Engineer: The target is an IrrE N-terminal-like domain-containing protein, possibly one domain of a longer chain. Its sequence is: MLMRSDNTYTFGMTDRNTQCIYISNRINGSFFDRVLCHELCHAFAFSYNIFMDIQTEEIVADFLATYGREVFSLADEIIRKFMKKIS
The starting design, a 91-residue minibinder, is: MLRLRDGIMNWKLIISGDDPSFQIIYDIKSDSIIVQLRSKSRDIKKEALAILEGLLESGEYEASMVGRRVIFKGRLVYEYEIKARRIPLNN

This is the structural model for those sequences.
Amino acid sequence: MLMRSDNTYTFGMTDRNTQCIYISNRINGSFFDRVLCHELCHAFAFSYNIFMDIQTEEIVADFLATYGREVFSLADEIIRKFMKKIS
Amino acid sequence: MLRLRDGIMNWKLIISGDDPSFQIIYDIKSDSIIVQLRSKSRDIKKEALAILEGLLESGEYEASMVGRRVIFKGRLVYEYEIKARRIPLNN
């Protein structure tokens, strides 16, 4: 964890006003990937005009950044099996 | 309809640091990269060249670099700017 700047630090930030995602160059690997996914969730919410309170949006972003690929990979596999059976 | 997918394509990803002054700007719409490095030390050229070489060796980007002396935040520094664009894959 790195938290040092006016008592709040982040490794990533999403600015809806400028449509820019900022990520610190001090992170890499899977942690960079997780931070990027977290910030992208904010950018998508802003771009699709999805309203969530701040606490809820952070929970969604954290969950998707941590588990999203696993969820979607399993969904794709299940759908592929049933679409093959239907078509 | 532009309102859903095209909105996200207008976003930029910025990776930055302060020592040395370092910024990578990725434009999602154009799939292009700008890297800017600034330092009082001439050694920043070695880091800039390593980045340029990595982009070119990947075979995925056409890239170029310019270097100059500029005044940045009231100090004379060395600046290297790399611009890269993904090589299109066409038949």
The structures and binding outcomes we discuss are all computed; none has been measured.

Engineer: The first candidate carries W to R at position 11 and K to R at position 12. In the starting design, W11 sits in a loop against target T14, D15, Q19, C20, I21, A43 and F46 and hydrogen-bonds to S47. K12 begins the first strand, its backbone paired with target Q19 and I21. What happens?

Analyst: Predicted affinity falls sharply, and the working design stays as it was. The model finds no placement it trusts, so new contacts can't be read. A likely factor is the loss of W11's broad aromatic surface to a charged side chain, though the two mutations aren't separated.

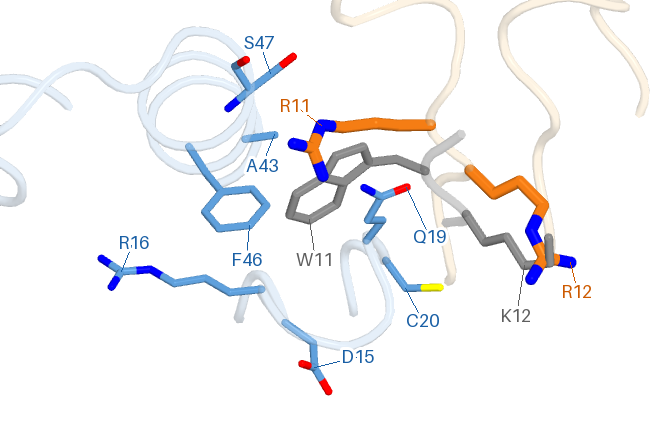
Close-up of W11R and K12R, with the old side chains in gray, the new ones in orange and target residues including Q19, C20, A43, F46 and S47 in blue. These views use one predicted model apiece and draw its polar contacts as dashes; some don't hold up in repeat predictions, and the text doesn't count them.

Engineer: Next, S to I at position 16 and F to Y at position 22. S16, in the first strand, pairs through its backbone with target I23 and N25; F22, in a loop, rests on N25.

Analyst: This pair is predicted to improve binding, so both mutations are carried forward. I16 keeps the strand pairing, while Y22 still rests on N25 and adds a hydrogen bond to it from its backbone. That extra bond may help, but the share due to each mutation is unknown.

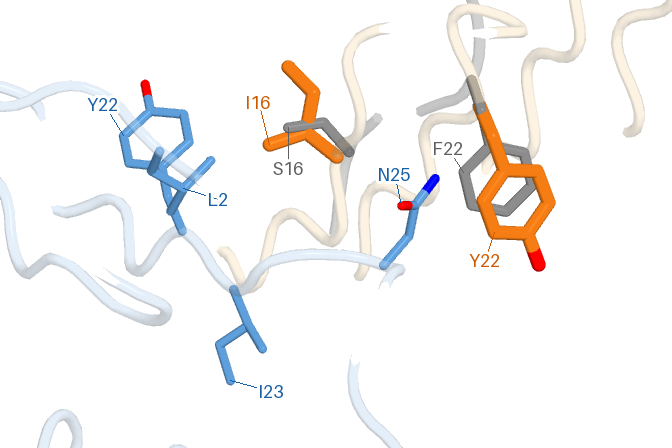
Close-up of S16I and F22Y near target L2, Y22, I23 and N25.

Engineer: Now Y to W at position 26, in the second strand, and L to I at position 56, in the second helix. Neither old residue steadily touches the target.

Analyst: The candidate is far inferior by the score and is set aside. No reliable docked arrangement emerges. With both positions away from the interface, the contacts offer no explanation.

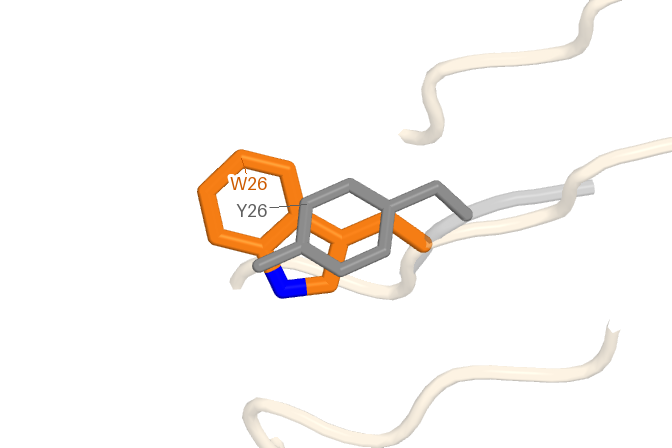
Close-up of Y26W, with no target residue near enough to be drawn.

Engineer: What about I to V at position 8, N to H at position 10 and K to Q at position 12? I8, in the first helix, packs against target A43 and F44; N10 only grazes Q19; K12 provides backbone pairing with Q19 and I21.

Analyst: Predicted affinity drops a long way, and none of the three is kept. The prediction no longer yields a dependable pose. V8 is smaller than I8 and could fill the space by A43 and F44 less well, but the other two mutations may matter as much.

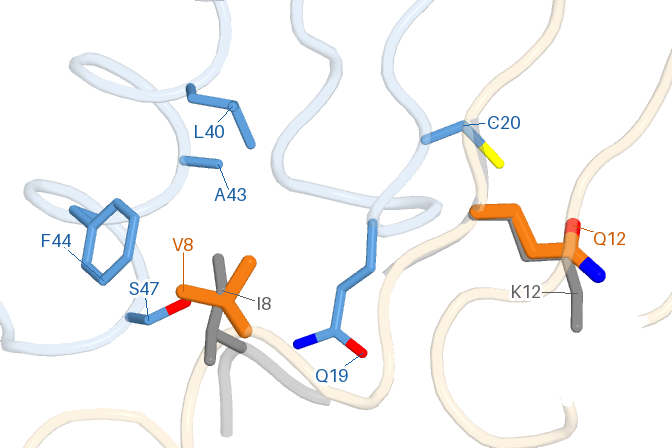
Close-up of I8V and K12Q near target Q19, C20, A43, F44 and S47.

Engineer: This candidate has L to K at position 4, K to Q at 12, I to K at 14 and Y to K at 22. L4 lightly meets target Y48, K12 pairs through its backbone, I14 covers C20 and Y22 while pairing with I21 and I23, and Y22 holds N25.

Analyst: It is predicted to impair binding, so the working design stands. The strand pairing survives and K14 still reaches C20 and Y22, but K22 loses the backbone bond and most of its contact with N25. I16 gains contacts with target L2 and Y22. Placing charge where greasy or aromatic side chains sat is a plausible cost.

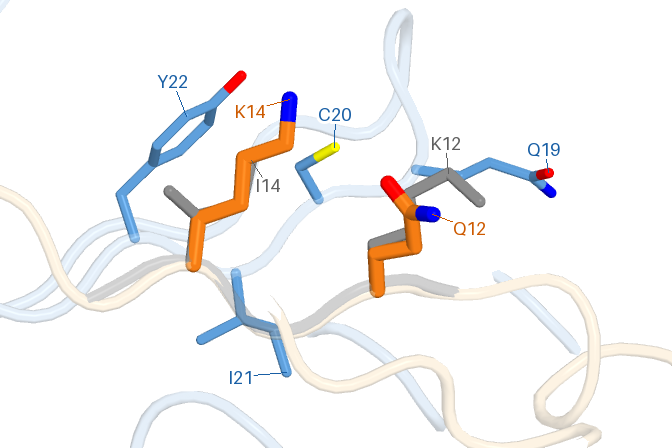
Close-up of I14K and K12Q near target Q19, C20, I21 and Y22.

Engineer: Try R to K at positions 3 and 5, with I to L at position 8. Both arginines lie in a loop and brush target Y48; I8 packs against A43 and F44.

Analyst: By the score this is inferior, and nothing carries over. L8 retains both of I8's contacts, K3 still brushes Y48, and K5 loses its touch. L4 gains F44 and the backbone of G7 bonds to S47, while W11 loses D15. These mixed changes don't clearly account for the fall.

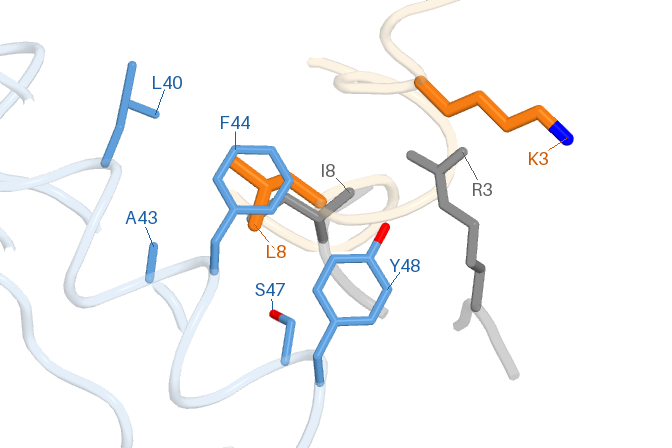
Close-up of I8L and R3K near target A43, F44, S47 and Y48.

Engineer: Position 8 again, now I to M, along with Y to W at 26, L to I at 56 and V to K at 66. I8 still packs against target A43 and F44; the other three have no steady target contact.

Analyst: Predicted affinity rises, and all four mutations join the working design. M8 keeps A43 and F44, and G7's backbone bonds to S47. Yet W11 loses D15, and L13 loses I23 and L36, so the contacts don't explain the gain. W26 and I56, which failed as a pair earlier, are tolerated in this company.

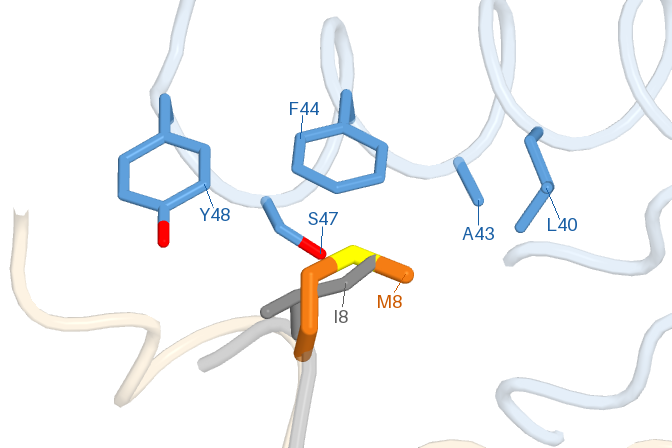
Close-up of I8M near target A43, F44, S47 and Y48.

Engineer: The next candidate has M to Y at position 9, in the first helix, and L to A at position 37, in the third strand. Neither original side chain steadily contacts the target.

Analyst: It ranks far below the working design in predicted binding, so neither mutation stays. The model commits to no position on the target. L37A removes greasy bulk and might disturb the binder's own fold, but that is only an inference.

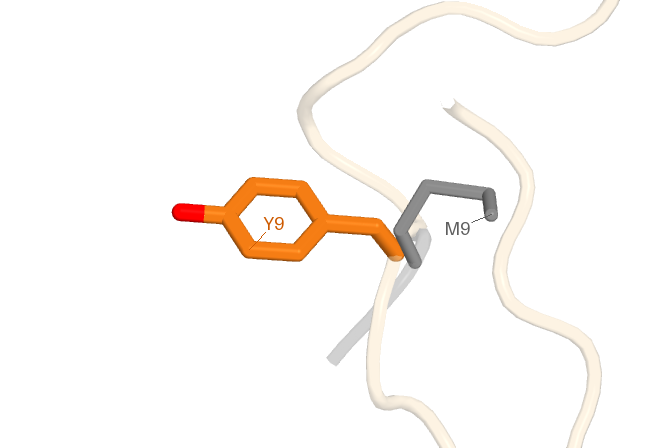
Close-up of M9Y, with no target residue near enough to be drawn.

Engineer: And M to Y at position 9 with S to K at 30 and Q to H at 36? All three old residues lack steady target contact.

Analyst: This version is superior by the score, and its three mutations are carried forward. None of the new side chains touches the target. Elsewhere, R5's backbone bonds to Y48 and M8 extends to S47 and Y48, while G7's bond to S47 disappears. The wider M8 contact may contribute. Y9 is evidently acceptable here, which leaves L37A under suspicion in the previous candidate, though unproven.

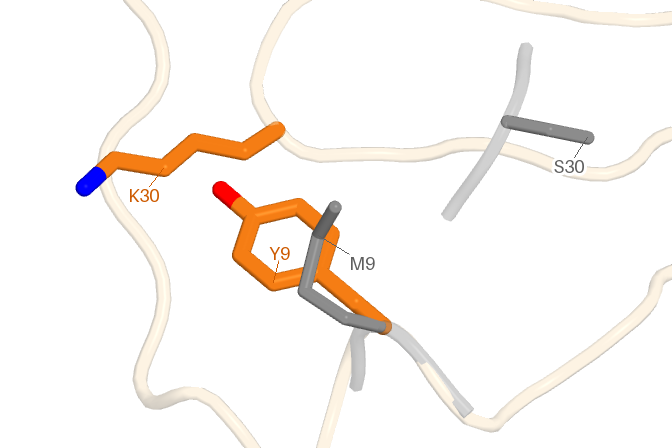
Close-up of M9Y and S30K, with no target residue near enough to be drawn.

Engineer: Now the first strand: I to S at position 14 and I to A at 15. I14 covers target C20 and Y22 and pairs with I21 and I23; I15 packs against N25 and F32.

Analyst: Predicted affinity collapses, and the working design is unchanged. There is no pose to rely on. Both replacements are smaller, and S14 is polar too, so lost greasy surface is a reasonable suspect.

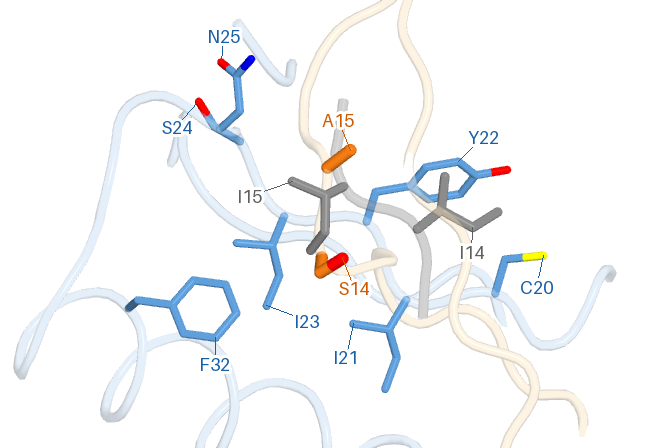
Close-up of I14S and I15A, laid onto the earlier design's pose, near target C20, Y22, N25 and F32.

Engineer: Consider R to I at position 5, I to D at 14, D to N at 18 and Y to M at 22. R5 packs against target Y48 and bonds to it through its backbone, I14 covers C20 and Y22, D18 forms a salt bridge with R26, and Y22 rests on N25.

Analyst: The set is predicted to impair binding severely, and all four are dropped. The model can't place the binder with confidence. D14 would put a charge in a greasy spot, and N18 can't keep a salt bridge with R26; either could hurt.

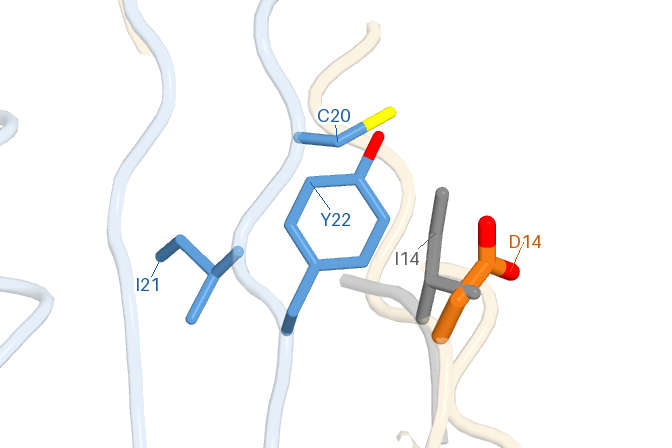
Close-up of I14D near target C20, I21 and Y22.

Engineer: Next come L to T at position 4, M to A at 8, N to D at 10 and G to I at 17. L4 packs against target F44; M8 covers A43, F44, S47 and Y48; N10 and G17 merely graze Q19 and N25.

Analyst: Far inferior by the score; the working design holds. Again no credible complex results. T4 and A8 both offer less greasy surface to the target's helical face, a likely but unisolated cause.

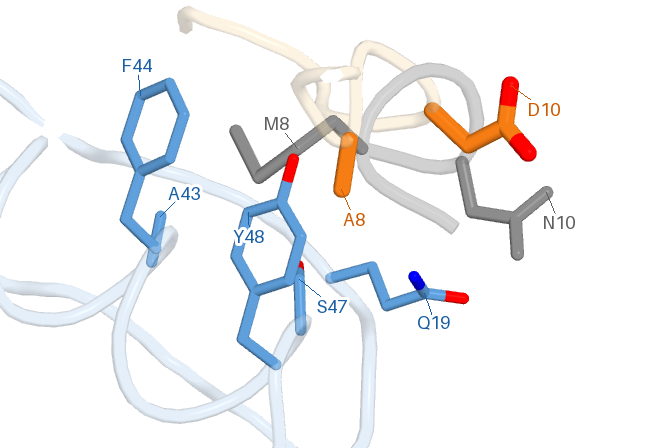
Close-up of M8A and N10D near target Q19, A43, F44, S47 and Y48.

Engineer: How about L to R at position 4, W to F at 11, I to V at 14 and N to Q at 91? L4 packs against target F44. W11 spans T14, D15, R16, Q19, C20, I21, A43 and F46, with its bond to S47. I14 covers C20 and Y22; N91 touches nothing steadily.

Analyst: Predicted affinity falls, though not drastically, and no mutation is retained. F11 keeps T14, Q19, C20, A43 and F46 but loses D15, R16, I21 and the S47 bond. R4 shifts to Y48, and V14 preserves I14's contacts. The smaller ring at position 11 probably costs something, alongside whatever the others do.

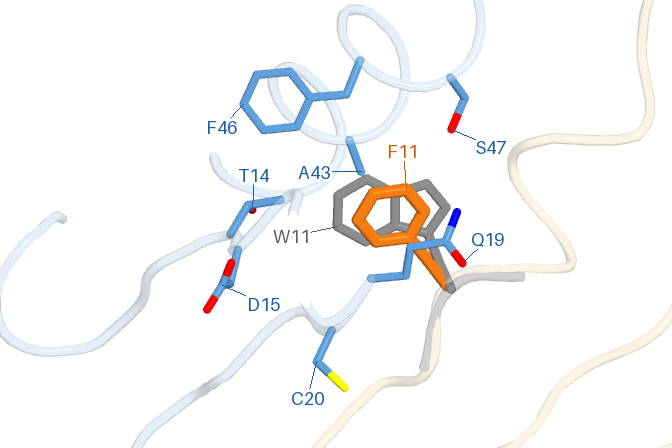
Close-up of W11F near target T14, Q19, C20, A43, F46 and S47.

Engineer: Then I to M at position 14 and Y to K at 22. I14 covers target C20 and Y22 within the paired strand; Y22 packs against N25.

Analyst: Binding is predicted to be much weaker, so the working design remains. M14 keeps the pairing but trades C20 for I21, and K22 bonds to N25 only through its backbone. G7 and N10 gain backbone bonds to S47 and Q19, and K12 touches C20; L4 loses F44, R5 its bond to Y48, and M8 loses S47. Swapping an aromatic ring for a charge at 22 may contribute.

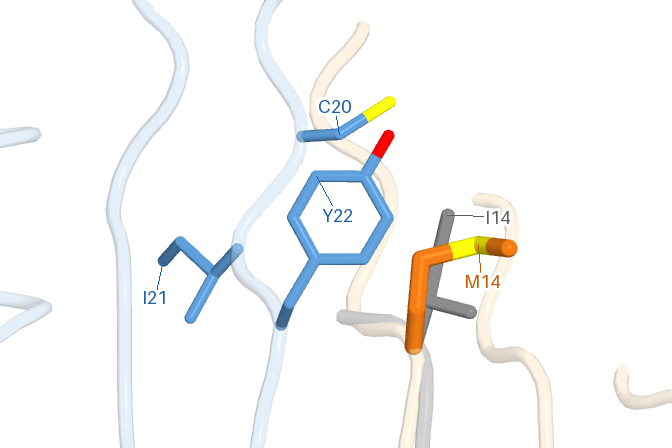
Close-up of I14M near target C20, I21 and Y22.

Engineer: Here are R to K at position 5, K to M at 12, G to A at 17 and Y to M at 22. R5 holds target Y48, K12 pairs with Q19 and I21, G17 grazes N25, and Y22 packs against N25.

Analyst: A steep drop in predicted affinity, and all four are discarded. The binder's placement becomes uncertain. M22 lacks the aromatic ring, one possible factor among four.

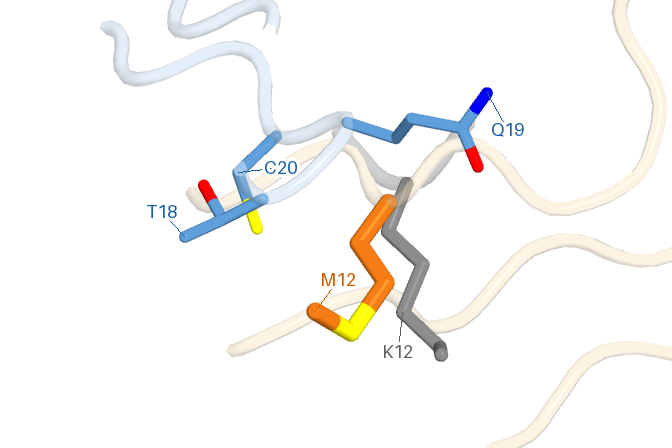
Close-up of K12M near target T18, Q19 and C20.

Engineer: What of W to S at position 11, K to F at 12 and I to V at 15? W11 has its wide contact and S47 bond, K12 its backbone pairing, and I15 its packing on target N25 and F32.

Analyst: The score puts this candidate far behind, and the working design is kept. No trustworthy pose appears. S11 gives up nearly all of W11's greasy surface, the most obvious suspect.

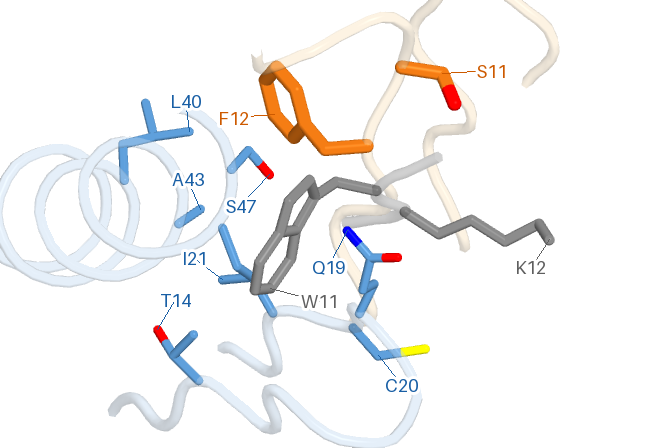
Close-up of W11S and K12F, laid onto the earlier design's pose, near target T14, Q19, C20, A43 and S47.

Engineer: Now I to V at position 15 and I to A at 16. I15 packs against target N25 and F32; I16 touches Y22 and pairs with I23 and N25.

Analyst: Predicted affinity is essentially level, so the working design isn't replaced. V15 keeps both contacts. A16 loses Y22 but keeps the backbone pairing, which may be why little changes.

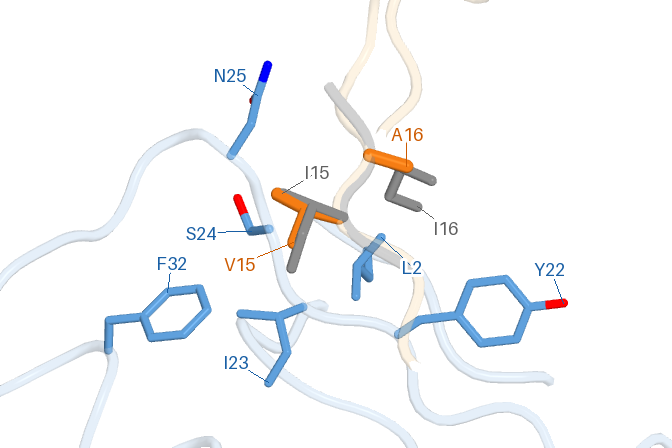
Close-up of I16A and I15V near target Y22, I23, N25 and F32.

Engineer: And L to Q at position 13 with I to L at 14? L13 packs against target I21, I23 and L36; I14 covers C20 and Y22 in the paired strand.

Analyst: Predicted affinity plunges, and neither mutation is adopted. The pose can't be trusted. Q13 would set a polar side chain among greasy neighbors, a plausible penalty; L14's part is unclear.

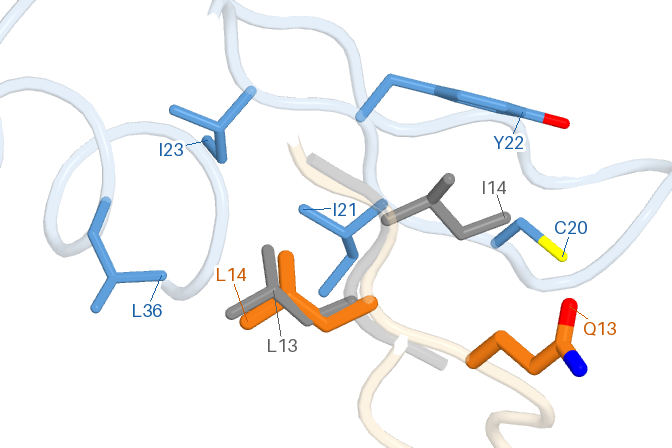
Close-up of I14L and L13Q near target C20, I21, Y22, I23 and L36.

Engineer: Which design comes out best overall?

Analyst: The one carrying S16I, F22Y, I8M, Y26W, L56I, V66K, M9Y, S30K and Q36H. It is predicted to bind far better than the start. Its sequence is: MLRLRDGMYNWKLIIIGDDPSYQIIWDIKKDSIIVHLRSKSRDIKKEALAILEGLIESGEYEASMKGRRVIFKGRLVYEYEIKARRIPLNN

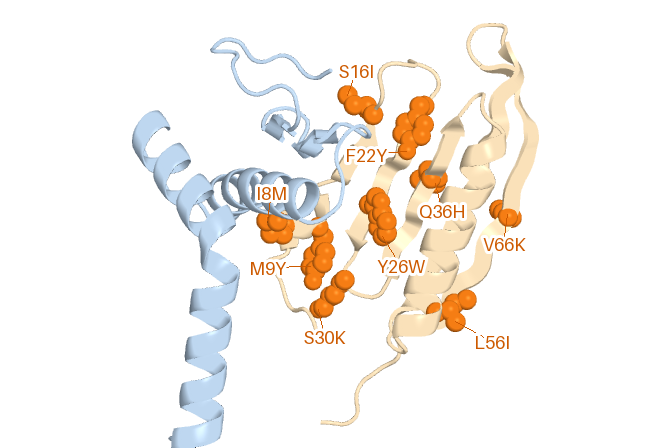
The whole final complex, with the target in pale blue, the binder in pale orange and the side chains that differ from the start as orange spheres.

Engineer: So what does this target want from a binder?

Analyst: The predictions favor a strand from K12 to I16 paired with the target's Q19 to N25 stretch, flanked by W11 and M8 against its helices. At 11 they favor tryptophan: R, S and F all lose, though always in company. At 14 they favor isoleucine. Polar and charged replacements fail, but so do sets containing V, L or M, so greasiness alone may not be enough. L13 looks best left greasy, on a single test. Position 15 accepts valine in one pairing, and 16 seems forgiving.

Engineer: And around that core?

Analyst: At 8, methionine sits in the best design, while sets with V, L or A lose. Position 22 favors an aromatic side chain over K or M, and keeping L4, R5, K12 and D18 is the safer choice, since every set that changes them loses. Mutations away from the interface can accompany gains or collapses that contacts don't explain, so they deserve testing one at a time.